Side-chain changes in a minibinder against a LysR family transcription regulator

A loop phenylalanine was the most distinctive residue of the site on the target, a LysR family transcription regulator from Bacillota. Beside it, a helix presented a proline, a serine and two glutamines to a three-helix binder of 68 residues. All structures and outcomes described here were computed predictions, plausible but not verified by measurement.

Target sequence: MNIKDLYYFQRLISTQSYTQTAADFHVSQPTISQAIKRLERHFQVTLFFRQAKTKALVLTPSGQQLLLAANDIINNWQHVNESISHLRQHTLRFGIEPSVSEHYLPALTKPIIEQDLLSSVHTVEMGANQLVKQVLAGQLDLAISGNLDQTLDERLAVTPLRPFKFRILANVAHPLAKAEHPTFAEALKSPFVLLNATYLNKLVFRQLAEQLSIEPQVLFESDSSTLIKGLVKENLALGFISDITTPNDGEDDGLVEIPFDDVQVPSVHINLIRRAHQFPIGLVKQVIDIIEKTFAADNAEQKS

Starting binder sequence: SFYEKYGDSYRLMAKIFNHFGIENEIALRNNAIALKQLFGDDIEAAKRQWREALKPLLTEEELDKIFN

Here is the predicted structure of the unmutated complex.
């Protein structure tokens, strides 16, 4: 049994034709037939139901099980080939969520420059959902994003870097800014502006409102934190922001962040993500070490 | 035992194997195990799905004989 037998099996299911599968791989039909027989002998199963009268092939239950396993084996083999090919590459593709980038990318860039890695690291910014998709698709080697702990794909290797919290953003003149014990329920009496559906903020906001059985009034959704802050600064609405960026400017900008504790907030972290079956070596390992050290130093400063 | 855990899956798979003339007890048992792993205790879901899956190969009369 060899890896090619799994490729032949997978393709045969798609084509429903021994002849077409043989053509697709530029081999003879007996080559495909012998590959299927090898698999059946190795696993002691029958993989297909078929009749001489029809051209249809139907997977047995064991055939379905083998297809699922074969897909995983083939994917892992492709990731091994990428990892080995990556050792020969001089470029690492690094993704980072914009809110995390705004606060942490300067601190990450310094050690990257000091270690002469700047030309080796290609950085892109995108939303958390796209970062996960591109890591899984092999378009990114590493990413940093905010994620709900319970929704992370099992195909990812996830290193929690820092927990974070959500807060209400308000104009200093808003009544909630003056409350001694503000609540999310009281905040929902005011209109909100949100980041759009590509951001974790909207998902969490909807979950919190659902806990209270209150239908929120959402004036506007945007992909621009600047626009959201502007609308809140005019006291037209409240905002729902994360504490990933620590603003120094509540009194300076006429805005304040309002904490709340009357709802169950799902657990969220800034995470370093990569594909699960990779062992980080070479450039990937160097950049992982930089990221982990930078966040470890930041966490120590936040607690002191 | 095997039949306590896989009896329903085995009987269904045995009917299908017999129809296709497949005389391999080890393959039959392994396929019965795989069927149980795919569908758990929901043998009626397994029957529905496999009835659909075998339509390209079998007539309605043959499907009724296996699955009813």
């Amino acid at each position: 049994m060899n890896i090619k037998d799994l490729y032949y099996f997978q393709r045969l299911i798609s084509t429903q034709s021994y002849t077409q599968t043989a053509a697709d791989f530029h081999v003879s039909q007996p080559t495909i037939s012998q590959a299927i027989k090898r698999l059946e002998r190795h696993f002691q199963v029958t993989l297909f139901f078929r009749q001489a009268k029809t051209k249809a092939l139907v997977l047995t239950p064991s055939g379905q099980q083998l297809l699922l396993a074969a897909n995983d084996i083939i994917n892992n083999w492709q990731h091994v080939n990428e990892s080995i090919s990556h050792l020969r590459q001089h470029t690492l593709r690094f993704g980072i969520e914009p809110s995390v980038s705004e606060h942490y990318l300067p601190a990450l860039t310094k050690p990257i420059i000091e270690q002469d890695l700047l030309s080796s690291v290609h950085t892109v910014e995108m939303g958390a959902n796209q970062l996960v998709k591109q890591v899984l698709a092999g378009q990114l080697d590493l990413a940093i994003s905010g994620n709900l702990d319970q929704t992370l794909d099992e195909r990812l290797a996830v290193t929690p870097l820092r927990p974070f919290k959500f807060r209400i953003l308000a104009n200093v003149a808003h009544p909630l800014a003056k409350a001694e014990h503000p609540t999310f329920a009281e905040a929902l009496k005011s209109p909100f502006v949100l980041l759009n559906a590509t951001y974790l903020n909207k998902l969490v906001f909807r979950q919190l409102a659902e806990q209270l059985s209150i239908e929120p009034q959402v004036l506007f959704e945007s992909d621009s934190s600047t626009l959201i802050k502007g609308l809140v600064k005019e006291n037209l609405a409240l905002g729902f922001i994360s504490d990933i960026t620590t603003p120094n400017d509540g009194e300076d900008d006429g805005l304040v962040e309002i904490p709340f504790d009357d709802v169950q907030v799902p657990s969220v972290h800034i995470n370093l993500i990569r594909r699960a079956h990779q062992f980080p070596i070479g450039l990937v390992k160097q950049v992982i070490d930089i990221i982990e050290k930078t966040f470890a130093a930041d966490n120590a400063e936040q607690k002191s | 035992s095997f039949y306590e855990k896989y009896g329903d899956s085995y009987r269904l798979m045995a009917k299908i194997f017999n129809h296709f003339g497949i005389e391999n007890e080890i393959a039959l048992r392994n396929n019965a195990i795989a069927l149980k792993q795919l569908f758990g205790d929901d043998i009626e879901a397994a029957k529905r799905q496999w009835r659909e899956a075998l339509k390209p190969l079998l007539t309605e009369e043959e499907l009724d004989k296996i699955f009813n």

Each design was made from, and compared with, the best binder so far, termed the reference.

Variant p.Ile16Leu had greatly increased predicted affinity relative to the starting binder and became the reference. Both side chains, in the binder's first helix, lay against target Phe49. Binder Gln49 gained a hydrogen bond to target Gln64, while binder Trp50 exchanged packing against target Leu59 and Gln64 for a hydrogen bond to the Leu59 backbone. Leucine, which branches farther from the backbone, may have suited the helix better.

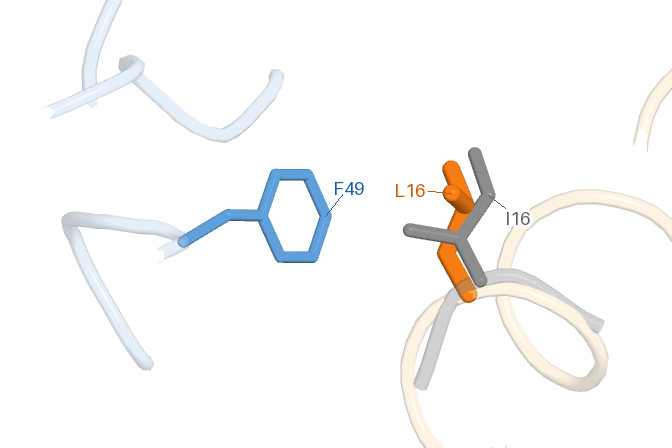
The p.Ile16Leu change, with the old side chain in gray, the new one in orange and target Phe49 in blue. Dashes in these pictures mark polar contacts in a single prediction; the discussion ignores those that don't recur across predictions.

The binder bearing p.Ile22Ser/p.Leu35Ile was predicted to underperform the reference by a wide margin, and could not be placed reliably on the target. Loop residue Ile22 had rested against target Phe49, and second-helix Leu35 against target Pro61. Serine removed nonpolar surface and isoleucine altered its shape, so either could have disturbed the fit.

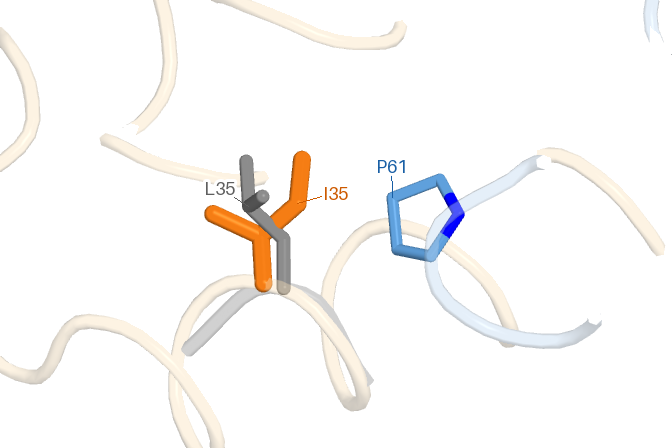
The p.Leu35Ile change near target Pro61, overlaid on the reference pose.

The predicted effect of p.Phe20Ile was much weaker binding. From the first helix, Phe20 had covered target Phe49, Arg50 and Gln51, whereas isoleucine only grazed the first two. The hydrogen bond from binder Gln49 to target Gln64 also disappeared. The reach and flat face of the ring probably mattered more than hydrophobicity alone.

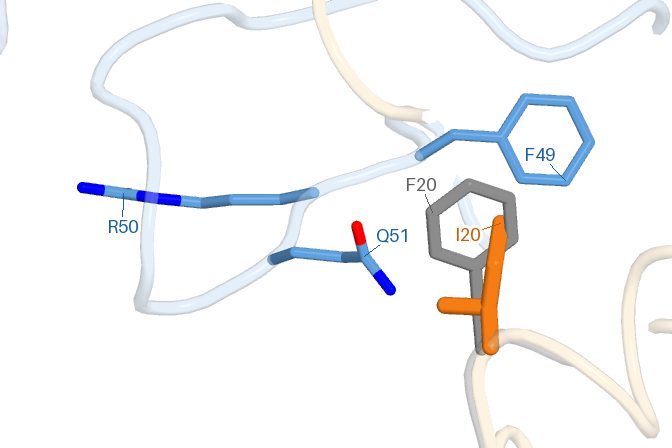
The p.Phe20Ile change beside target Phe49, Arg50 and Gln51.

For binding to the target, p.Ala27His/p.Ala34Thr was modelled as strongly detrimental. In the second helix, Ala27 had touched only target Val45; histidine also reached Glu40 and Gln44 and hydrogen-bonded to Thr46 and the Val45 backbone. Thr34 kept alanine's contacts with target Pro61, Ser62 and Gln65 and added a hydrogen bond to Ser62. However, binder Phe20 lost target Gln51, and binder Asn31 lost its packing against Ser62 and its bond to that residue's backbone. The added bulk may have displaced better interactions than it created.

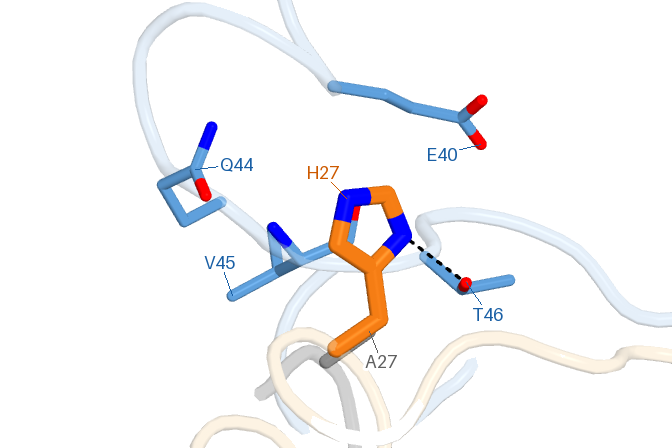
The p.Ala27His change among target Glu40, Gln44, Val45 and Thr46.

Variant p.Leu16Val/p.Gln37Leu had sharply decreased predicted affinity relative to the reference, and yielded no dependable complex. Valine shortened a side chain that had met target Phe49, and leucine could not reproduce the hydrogen bond from second-helix Gln37 to target Gln65. The two possible costs were not separated.

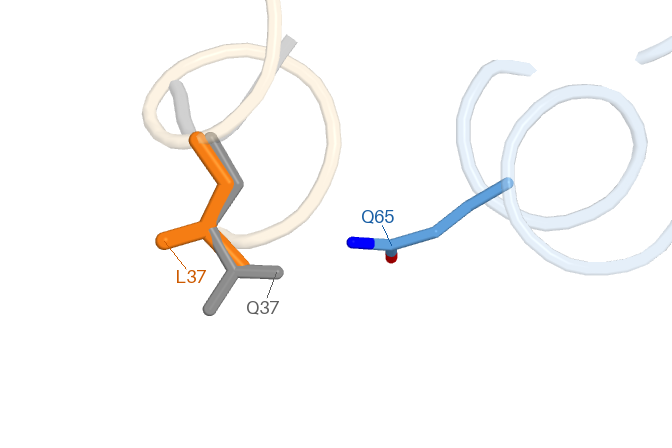
The p.Gln37Leu change near target Gln65, overlaid on the reference pose.

The binder bearing p.Ala34Ser fell far short of the reference in the predictions, and its position on the target was uncertain. Ala34 had sat against target Pro61, Ser62 and Gln65. Serine added only a hydroxyl group, and the earlier contacts did not explain so large a loss.

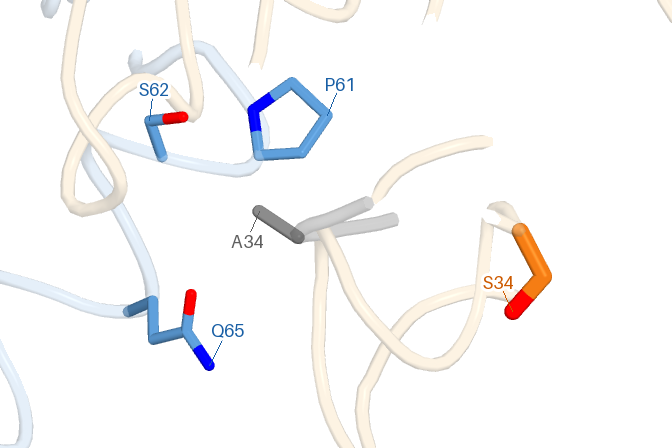
The p.Ala34Ser change on the reference pose, with target Pro61, Ser62 and Gln65.

The expected effect of p.Asn31Asp/p.Leu38Tyr, both in the second helix, was much weaker binding. No trustworthy arrangement of the two proteins emerged. Asn31 had hydrogen-bonded to the target's Thr46 and Ser62 backbones and its Thr60 and Ser62 side chains, while Leu38 had lain against target Pro61 and Gln64. Aspartate lacks the amide's hydrogen-bond donor and carries a charge, which could have broken this network, although crowding by tyrosine was also possible.

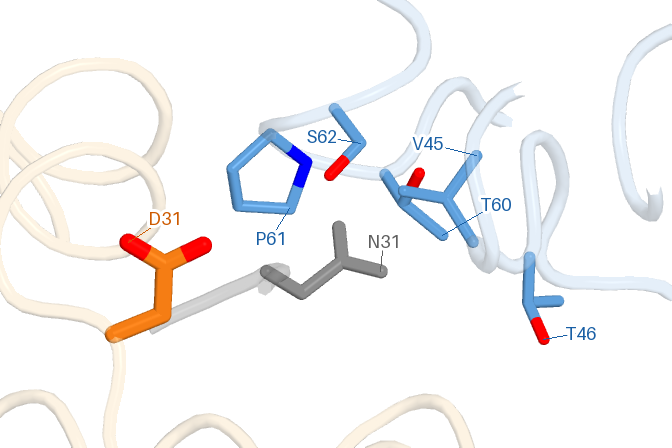
The p.Asn31Asp change on the reference pose, with target Val45, Thr46, Thr60, Pro61 and Ser62.

As far as predicted binding went, p.Leu57Glu was highly detrimental. Leu57, in the third helix, had contacted target Phe49, Ala56 and Val58. The variant had no reliable bound structure, but a carboxylate would presumably have been costly to bury against this nonpolar patch.

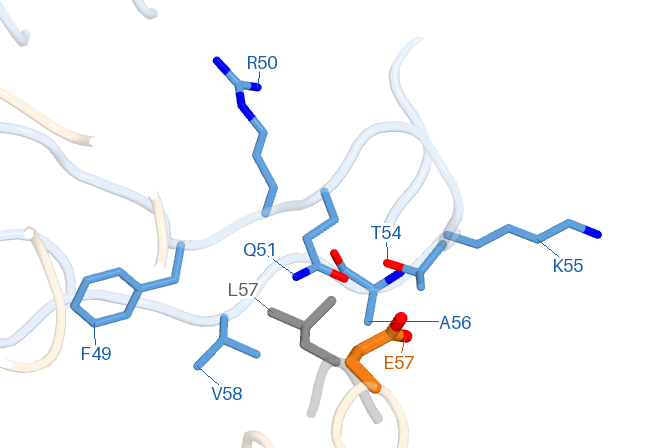
The p.Leu57Glu change on the reference pose, with target residues including Phe49, Ala56 and Val58.

Variant p.Trp50Tyr had a predicted affinity roughly matching that of the reference, which was retained. Third-helix Trp50 had packed against target Phe49, Thr60 and Pro61. Tyrosine kept the Phe49 and Pro61 contacts and the hydrogen bond to the target's Leu59 backbone. It also bonded to target Gln64, which lost its bond to binder Gln49. Either aromatic ring, each bearing a donor, appeared adequate.

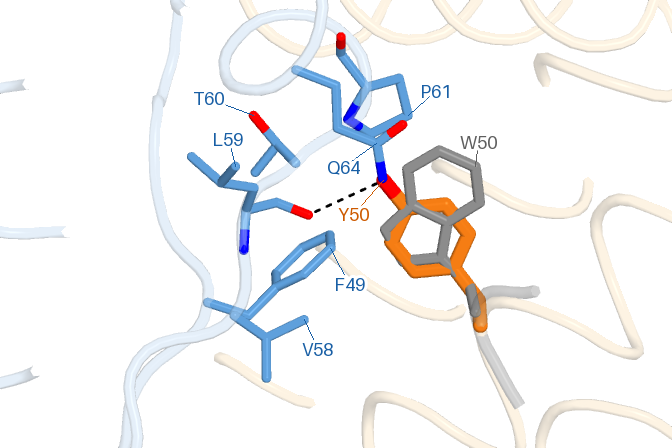
The p.Trp50Tyr change with target Phe49, Val58, Leu59, Thr60, Pro61 and Gln64.

The binder bearing p.Ala53Gln/p.Leu54Gln was computed to perform far below the reference. In the third helix, Ala53 had scarcely reached target Val58, and its replacement met target Gln64; position 54 kept Val58 but lost target Phe49. The binder shifted, bringing its Leu16 to target Pro61 and its Asn31 to target Val45 and the Thr46 side chain. Binder Phe20, Ile26 and Ala27 lost target Arg50, Gln44 and Val45, respectively. Poorer coverage of Phe49 may have contributed, but neither change was tested alone.

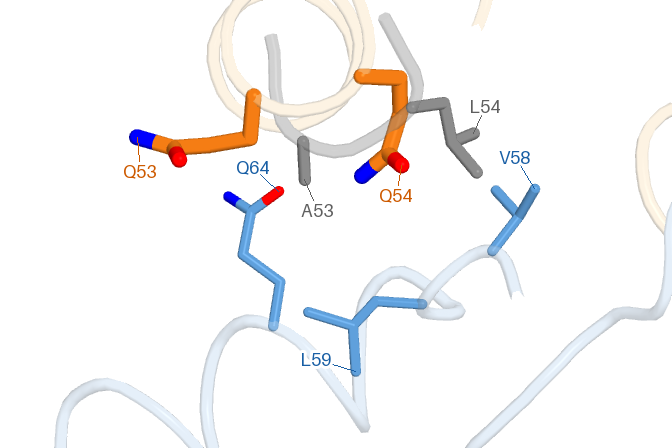
The p.Ala53Gln/p.Leu54Gln changes near target Val58, Leu59 and Gln64, with the old binder overlaid on the new pose.

The modelled effect of p.Leu54Phe was that binding became much weaker. Like leucine, phenylalanine contacted target Phe49 and Val58. Elsewhere, binder Trp50 and Gln49 lost their hydrogen bonds to the target, and binder Asn31 packed against target Pro61 instead of Ser62. The larger ring seemed to fit only at the expense of other contacts.

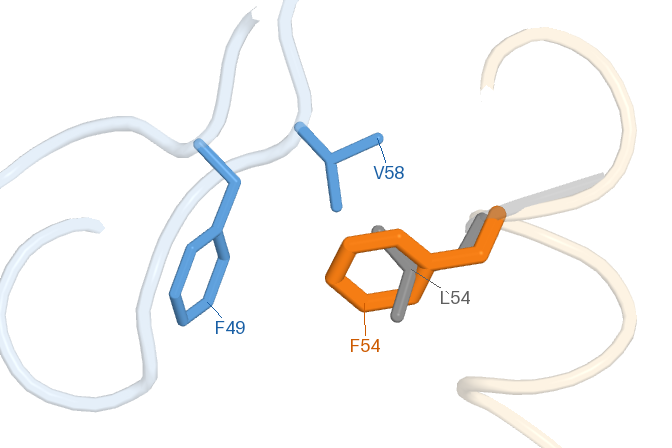
The p.Leu54Phe change beside target Phe49 and Val58.

With respect to binding, p.Phe20Ser was predicted to be severely detrimental, and the complex could not be modelled with confidence. Serine was probably too small and polar to replace the ring across target Phe49, Arg50 and Gln51. As with isoleucine, the result suggested a need for a broad side chain here.

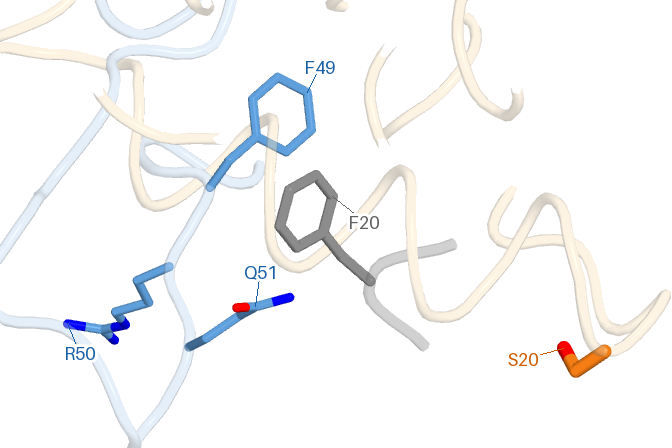
The p.Phe20Ser change on the reference pose, with target Phe49, Arg50 and Gln51.

Variant p.Ala34Ser/p.Phe39Tyr had increased predicted affinity and became the new reference. Ser34 lay against target Pro61 and Ser62 and added hydrogen bonds to Ser62 and Gln65, which alanine's methyl group could not make. Farther along the second helix, Phe39 had made no consistent target contact, and tyrosine merely brushed target Gln64. That glutamine gained packing from binder Trp50 and lost its bond to binder Gln49. Because serine alone had fared badly, tyrosine apparently allowed it to be accommodated, although the contacts did not show how. Tyrosine was not tested by itself.

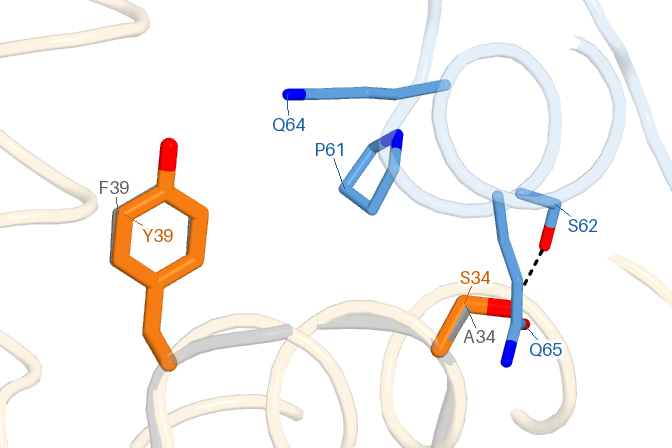
The p.Ala34Ser/p.Phe39Tyr changes near target Pro61, Ser62, Gln64 and Gln65, with the old binder overlaid on the new pose.

The binder bearing p.Trp50Tyr on this background was predicted to perform like the reference, and tryptophan was kept. Tyrosine preserved the contacts with target Phe49, Pro61 and the Leu59 backbone, reached Val58, and replaced packing against Thr60 and Gln64 with hydrogen bonds to their backbone and side chain, respectively. Binder Phe17 and Ser34 also gained packing against target Thr46 and Gln65, without evident benefit.

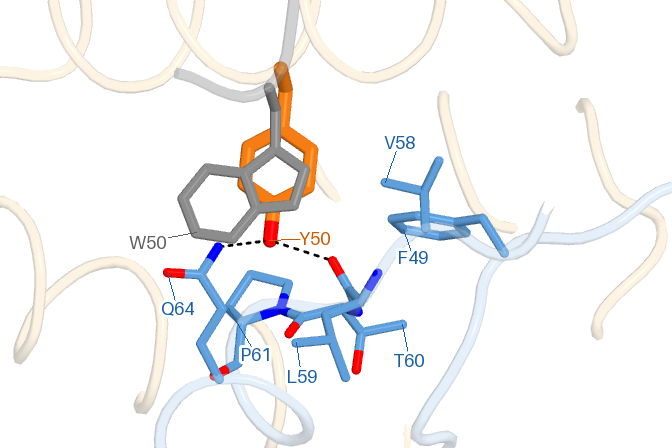
The p.Trp50Tyr change among target Phe49, Val58, Leu59, Thr60, Pro61 and Gln64.

As far as computed binding went, p.Ile26Arg/p.Leu54Phe was strongly detrimental. Second-helix Arg26 contacted target Gln44 as isoleucine had, and Phe54 still met target Phe49 and Val58. Binder Asn31 again exchanged packing against target Ser62 for Pro61, and binder Trp50 again lost its bond to target Leu59, along with its Gln64 contact. This repetition suggested that Phe54 was enough to explain the loss, leaving the effect of arginine unresolved.

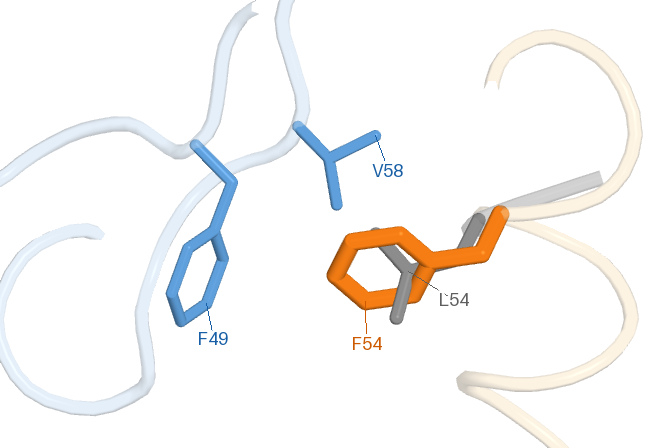
The p.Leu54Phe change with target Phe49 and Val58.

The best design overall was p.Ile16Leu/p.Ala34Ser/p.Phe39Tyr, which had a confidently modelled interface and was predicted to bind far better than the starting binder.

Final binder sequence: SFYEKYGDSYRLMAKLFNHFGIENEIALRNNAISLKQLYGDDIEAAKRQWREALKPLLTEEELDKIFN

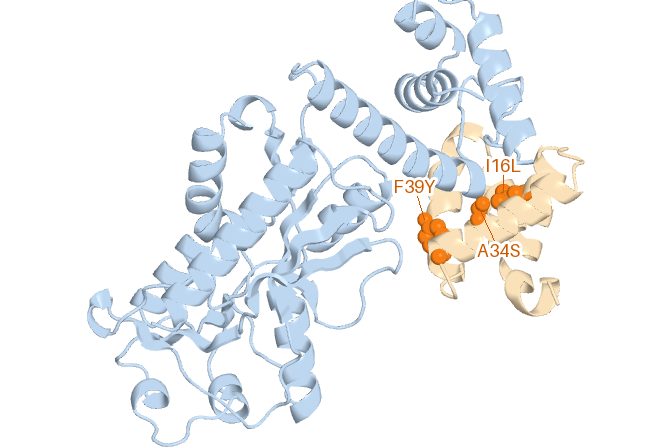
The final complex, with the target in pale blue, the binder in pale orange and the side chains of p.Ile16Leu/p.Ala34Ser/p.Phe39Tyr as orange spheres.

Overall, the predictions favored a nonpolar enclosure around target Phe49, formed by binder Leu16, Phe17, Phe20, Ile22, Trp50, Leu54 and Leu57. They preferred leucine at positions 16, 54 and 57 and phenylalanine at 20, and accepted either tryptophan or tyrosine at 50, where both bonded to the target's Leu59 backbone. Alongside, binder Met13, Leu35 and Leu38 covered target Pro61, and the amides of binder Asn30, Asn31 and Gln37 supplied hydrogen bonds. Position 34 suited a small residue, with serine favored only in the company of Tyr39.

The predictions argued against smaller residues at 20, phenylalanine at 54 and glutamate at 57. Paired changes also cautioned, less directly, against polar residues at 22 or 54, added bulk at 27 and a charge at 31. New hydrogen bonds did not by themselves ensure better predicted binding, and the favored designs all preserved both the cover over target Phe49 and the network around binder Asn31.